Sequence edits in a minibinder directed at aspartate 1-decarboxylase

The target is aspartate 1-decarboxylase from Bacteria candidate phyla.

Target sequence: MQKIILNSKIHRMLVTNKNINYEGSIEIDKEILDLSNIHEGEMVQVVNLNTGERFETYTIAGKPGSRVCALNGGAARKGEIGDLLLIMSYCIIDLDKIETHKPTILIMGEGNEVKAKK

Starting binder sequence: NNENANSNDDVTEMNAQGLALMRKHGIDDSELWRDFVRLVARYMSEQGLSIDAAIAAAFRIVLPRARAKRQ

Predicted structure:
């Protein structure tokens, strides 16, 4: 038996850009993707903490160190620059591995710097 | 490309200068940071300001708000 379980969570990532005409869906600084154990192209669930909007999209790697978080293409209609996001990835694991599974959690601060990693 | 009001390099510069300004004036307030980010983006997209000019203009708005909150 397999379960869908939280893989990673980025809490309070601030939207820095919106680009309706760009490809991809959510662009996140490559360093933040790496720290959060989220790979480019991975499906994520996004919650806009300011509006309550919820959607699913793909990640695109932004310039390492830029601290970018961009809502590209259709995702640009789901938030505004300055909004805070919850970004979650999920994985499928065997039931017998659940007790050893530990999701990666990042808490973001101003400038999209990592305030804590759990 | 001039169609991008807030490129990756502009984000880096906004964070570097903006956080330094906040620290210099003792401002540690996430709502004011959000206001600053929104204003920078608005000044660049709506008025065509450079990143440096947009940062300066946005901070002129945010600093009085920070002082009012302390009273």
């Amino acid at each position: 038996m397999q379960k869908i379980i939280l893989n990673s969570k980025i809490h309070r990532m601030l939207v820095t850009n919106k680009n309706i005409n760009y490809e991809g869906s959510i662009e996140i600084d490559k360093e933040i993707l790496d720290l959060s154990n989220i790979h480019e192209g991975e499906m994520v669930q996004v919650v806009n903490l300011n509006t309550g909007e919820r959607f699913e999209t793909y990640t695109i790697a932004g310039k390492p160190g830029s601290r970018v978080c961009a809502l590209n293409g259709g995702a640009a209609r789901k938030g505004e620059i300055g909004d805070l996001l919850l970004i979650m990835s999920y994985c499928i694991i065997d039931l017998d591995k659940i007790e050893t599974h530990k999701p990666t959690i990042l808490i973001m601060g101003e400038g999209n710097e990592v305030k804590a990693k759990k | 490309n001039n169609e991008n009001a807030n490129s990756n390099d502009d984000v880096t510069e906004m964070n570097a200068q903006g956080l330094a300004l906040m620290r210099k004036h003792g401002i540690d307030d996430s709502e004011l940071w959000r206001d600053f980010v929104r204003l920078v983006a608005r000044y660049m997209s709506e008025q065509g300001l450079s990143i440096d000019a947009a940062i300066a203009a946005a901070f002129r708005i945010v600093l009085p708000r920070a002082r009012a909150k302390r009273q």

All structures here are models, and every effect on binding is computed from them rather than measured.

The first mutant carries binder edits L19F and R38F and shows a large predicted loss against the starting design, the initial reference. In the reference, L19 in helix 1 rests against target E110, while R38 in helix 2 forms a salt bridge with target D83 and a hydrogen bond to the backbone of target I81. The mutant cannot be placed reliably on the target. Phenylalanine can supply neither polar interaction of arginine, a plausible cause, although added bulk at position 19 may also matter.

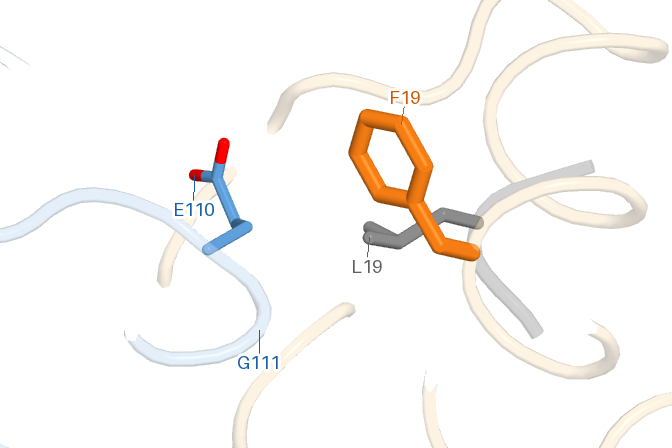
L19F is overlaid on the reference pose, with the old side chain in gray, the new one in orange and target E110 and G111 in blue. In every panel, a dashed line is a polar contact in that particular model; only those that persist from model to model count as bonds in the text.

Combining N6S with V11A is predicted to diminish binding sharply. Binder N6, in the N-terminal loop, hydrogen-bonds through its backbone to target N17, and V11 in helix 1 lies against target T16. The mutant has no dependable binding mode. Since serine retains the backbone groups, lost packing at position 11 is an appealing but untested explanation.

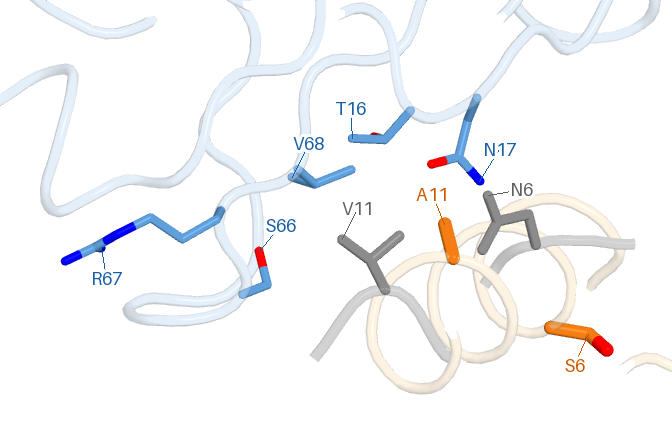
V11A and N6S are shown with target T16, N17 and V68.

The pair V11L and D35E is computed to be strongly unfavorable, and its placement is uncertain. Binder D35 has no stable partner on the target, so suspicion falls on position 11, where leucine may fit against target T16 less well than the more compact valine.

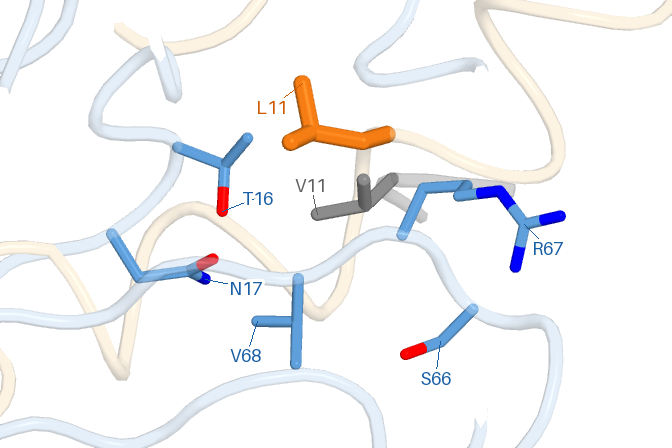
V11L is overlaid on the reference pose near target T16, N17 and V68.

With N6A, D9E and W33R, the modelled interface deteriorates severely. In the reference, binder N6 bonds to target N17, D9 pairs with target K63, and W33 lies over target E110 and G111. No convincing complex emerges for the mutant. Arginine could in principle pair with that glutamate, but may be a poor substitute for a broad aromatic ring.

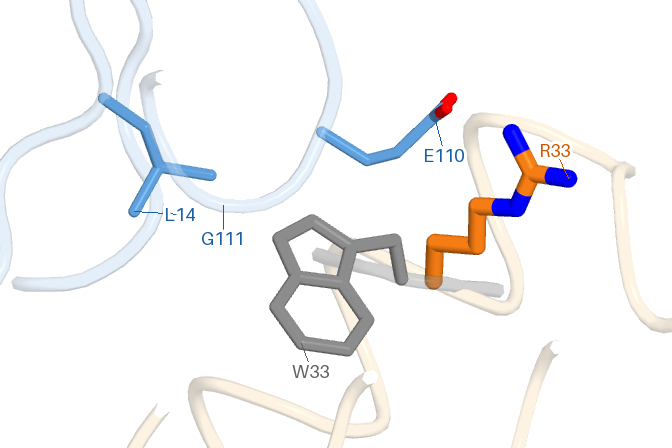
W33R is overlaid on the reference pose beside target L14, E110 and G111.

A mutant bearing N15T and L19D is far less likely to bind, by the model, and finds no settled position. Binder N15 originally touches target G111 and hydrogen-bonds to its backbone, a bond that threonine may not reproduce. Aspartate at position 19 would also bring a negative charge toward target E110, where repulsion is plausible.

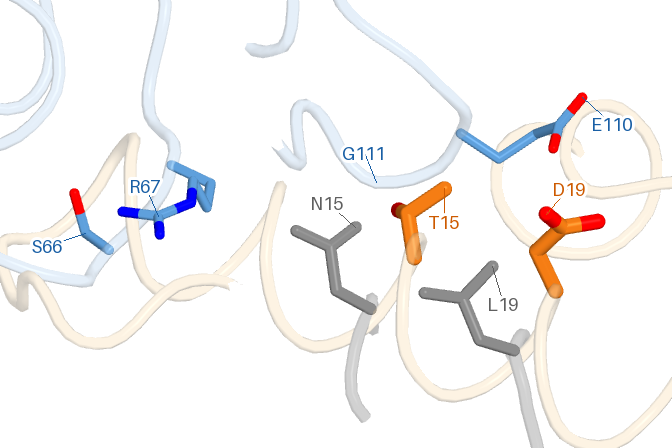
N15T and L19D are overlaid on the reference pose with target R67, E110 and G111.

Introducing E3L and N8H gives a predicted gain. Binder N8 in helix 1 packs only against target V68, whereas H8 keeps that contact, reaches target G62, K63 and S66, and hydrogen-bonds to target E27. In the loop, L3 brushes target T16 and N17, where E3 has no lasting contact. The imidazole ring, offering both packing surface and polar atoms, seems the larger contributor, although neither edit is tested alone. This mutant becomes the reference.

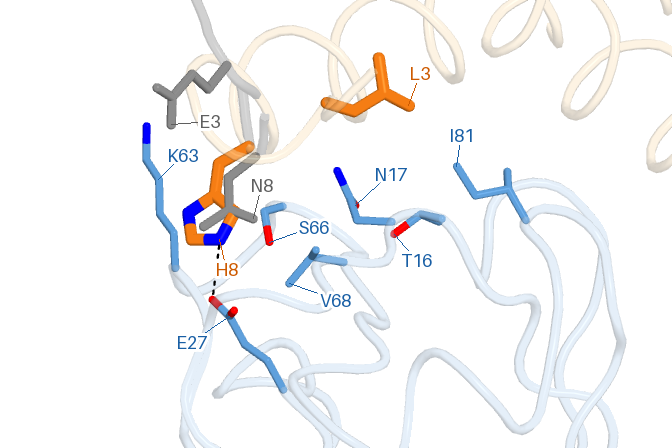
N8H and E3L are shown with target T16, N17, E27, K63, S66 and V68.

The edits N4S and L19V together produce a large predicted loss. Binder N4 has no persistent contact in this reference, and L19 still leans on target E110. The mutant's placement is unresolved, and these contacts do not explain so large an effect.

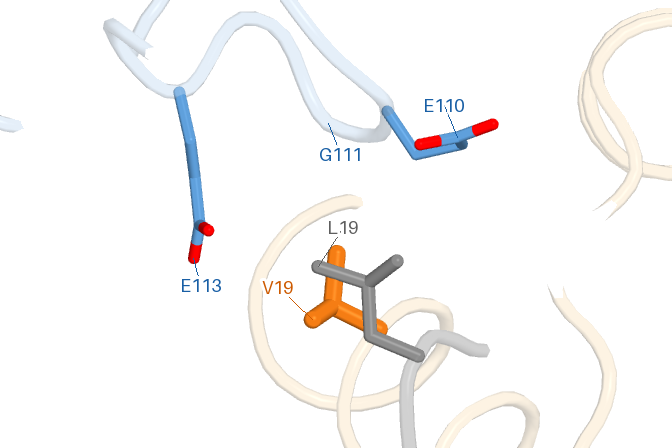
L19V is shown beside target E110, G111 and E113.

The combination of N2S, N15M and L19V is predicted to boost binding. Binder M15 gives up the hydrogen bond of asparagine but packs against target R67, G111 and N112. V19 maintains contact with target E110, and S2 loses a faint contact with target K18. Elsewhere, binder T12 gains a hydrogen bond to the backbone of target S66 and R23 a salt bridge with target E110, while R34 loses its bond to the backbone of target G82. Valine at position 19 is therefore acceptable in this setting, perhaps because the long methionine one helical turn away adds packing. All three edits are carried forward.

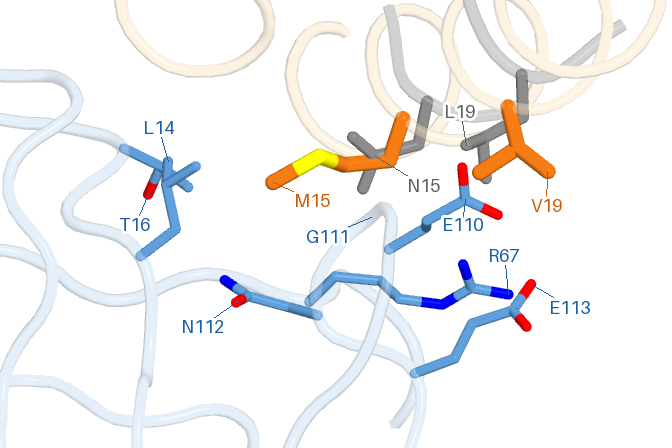
N15M and L19V are shown with target R67, E110, G111 and N112.

With M15L and V19I, the modelled interface deteriorates markedly. Binder L15 still meets target R67 and G111 but no longer N112, and I19 trades target E110 for G111 and E113. A new contact between binder V11 and target V68 does not compensate. Branched leucine may lack the reach of methionine, though its effect cannot be separated from that of isoleucine.

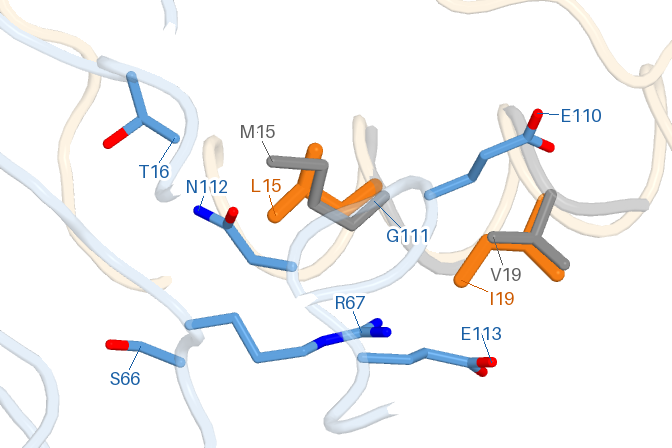
M15L and V19I are shown with target R67, E110, G111, N112 and E113.

Pairing M15N with Y43F is computed to be highly unfavorable, leaving no trustworthy arrangement of the complex. Binder Y43 makes no regular target contact, so removal of the methionine packing against target R67, G111 and N112 is the likelier cause. This mutant and the earlier N4S and L19V mutant both combine N15 with V19, hinting that the two positions are coupled.

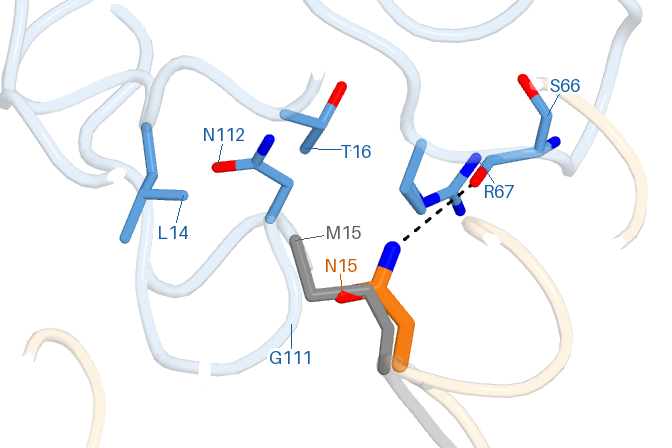
M15N is shown among target T16, R67, G111 and N112.

The mutant with S7M, M22V and A41L shows a steep predicted loss. In the reference, binder S7 grazes target N17, M22 grazes target E110, and A41 sits against target I81. Larger side chains at positions 7 and 41 might crowd the interface, but without a reliable mutant structure this remains conjecture.

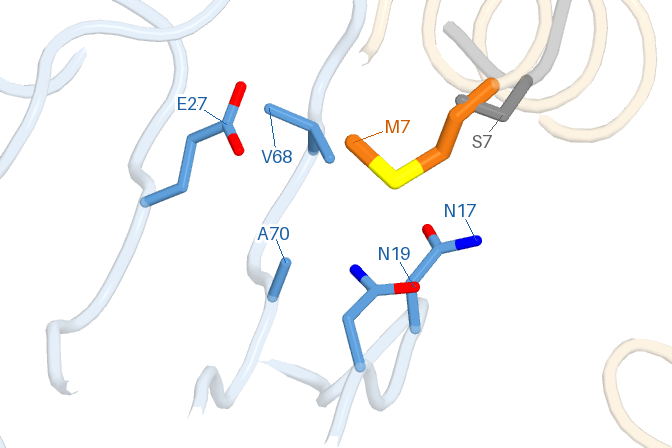
S7M is shown with target N17, N19, E27 and V68.

Together, V19W, I27P and R34A are predicted to diminish binding greatly, and the binder has no well-defined position. Alanine cannot replace the salt bridge from binder R34 to target D83, and probably not its packing against target G82. Near target E110, tryptophan may be too bulky for the V19 site, and proline may distort the loop containing I27.

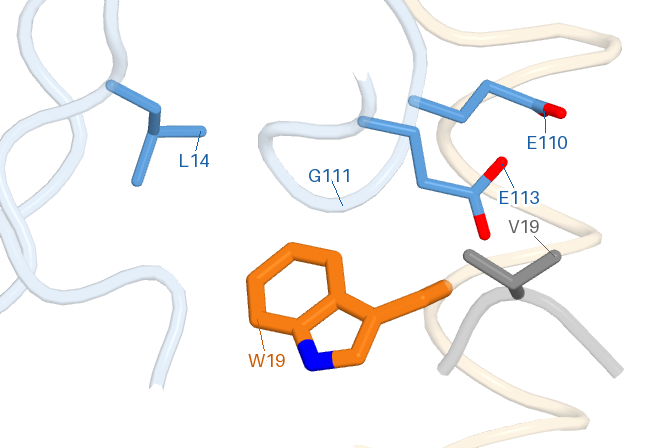
V19W is overlaid on the reference pose near target L14, E110, G111 and E113.

With N1D and M44R, the modelled interface improves. Direct contacts do not explain this: neither original residue engages the target steadily, D1 only skims target E80, and R44 has no stable partner. The binder shifts, however, so that the backbone of S2 bonds to target K18, and L3 both packs against target I20 and forms a backbone-to-backbone hydrogen bond with it. Binder H8 withdraws from target G62, K63 and S66. Closer pairing of the N-terminal loop with the target may outweigh that loss. Both edits enter the reference.

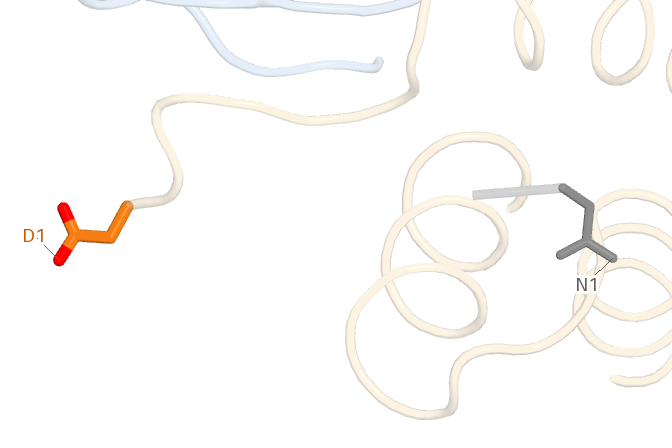
N1D is shown with the earlier binder laid onto the mutant pose and no target residue near enough to draw.

A binder carrying H8L, D28Q and R34L is much less likely to bind, by the model, and cannot be positioned with confidence. Reference H8 packs against target Y22 and E27 and hydrogen-bonds to the latter, while R34 pairs with target D83. Leucine supports neither polar interaction, which probably outweighs any relief from removing the charge of binder D28 near target E110.

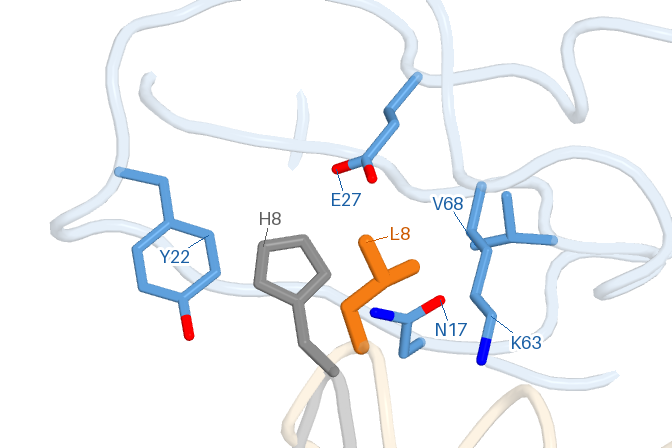
H8L is overlaid on the reference pose with target Y22, E27 and V68.

The set A5L, N6T and D28P is computed to be very unfavorable. Binder A5 pairs backbone to backbone with target K18 and touches target I81, whereas the L5 backbone bonds to target N17. T6 loses the contacts of N6 with target T16 and N17, and P28 scarcely reaches target E110. Binder H8 regains target G62, K63 and S66, but S2 and L3 lose their backbone bonds and L3 leaves target R77. The loop appears to slip out of register, possibly because leucine overfills the alanine site.

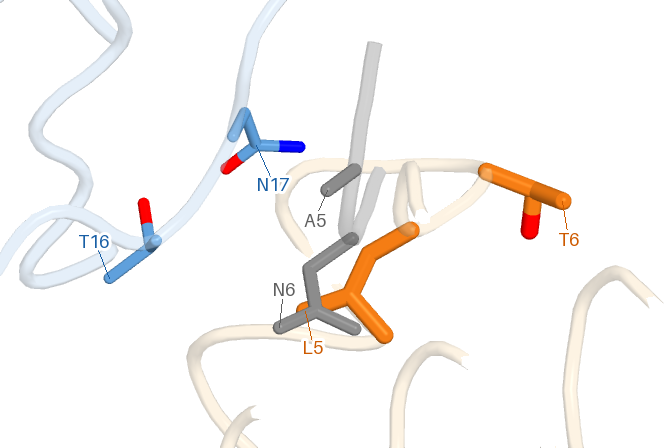
A5L and N6T are shown near target T16 and N17, with the earlier binder laid onto the mutant pose.

Making L3A and D28V results in a large predicted loss. Binder L3 packs against target I20 and R77, but A3 makes only glancing contact with target K18 and I20. The hydrogen bonds from binder positions 2 through 5 to those two residues disappear. New packing of V28 against target E110 and a salt bridge from binder D9 to target K63 do not make up the difference, suggesting that the leucine side chain holds the loop in place for backbone pairing.

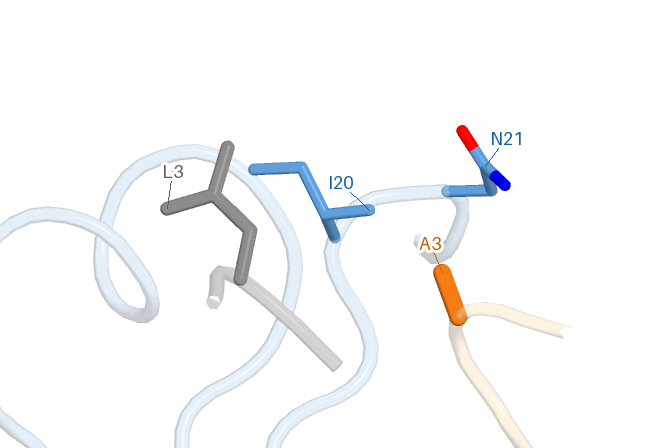
L3A is shown near target I20 and N21, with the earlier binder laid onto the mutant pose.

The best design carries N1D, N2S, E3L, N8H, N15M, L19V and M44R, and has a confidently modelled interface with a large predicted gain over the start.

Final binder sequence: DSLNANSHDDVTEMMAQGVALMRKHGIDDSELWRDFVRLVARYRSEQGLSIDAAIAAAFRIVLPRARAKRQ

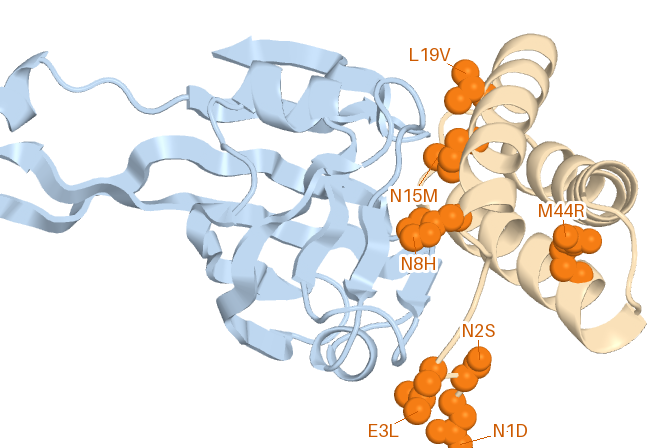
The whole final complex is shown with the target in pale blue, the binder in pale orange and side chains that differ from the start as orange spheres.

The predictions favor a binder that engages this target through its N-terminal loop and two helices, although individual preferences are inferred from grouped edits. The loop pairs with the target backbone from T16 to I20, apparently helped by a hydrophobic L3, a small A5 and a polar N6. In helix 1, the favored residues are a hydrogen-bonding histidine at position 8 facing target E27, a compact valine at 11 against target T16, and a long, flexible methionine at 15 against target R67 and G111, accompanied by valine at 19. Helix 2 offers an aromatic W33 to target E110 and G111, a nonpolar V37 to target L14 and I81, and positively charged R34 and R38 to target D83. The predictions disfavor mutants that remove these arginines, the tryptophan or the histidine, resize position 11, shorten position 3 or 15, enlarge position 5, or place an aromatic or acidic side chain at position 19.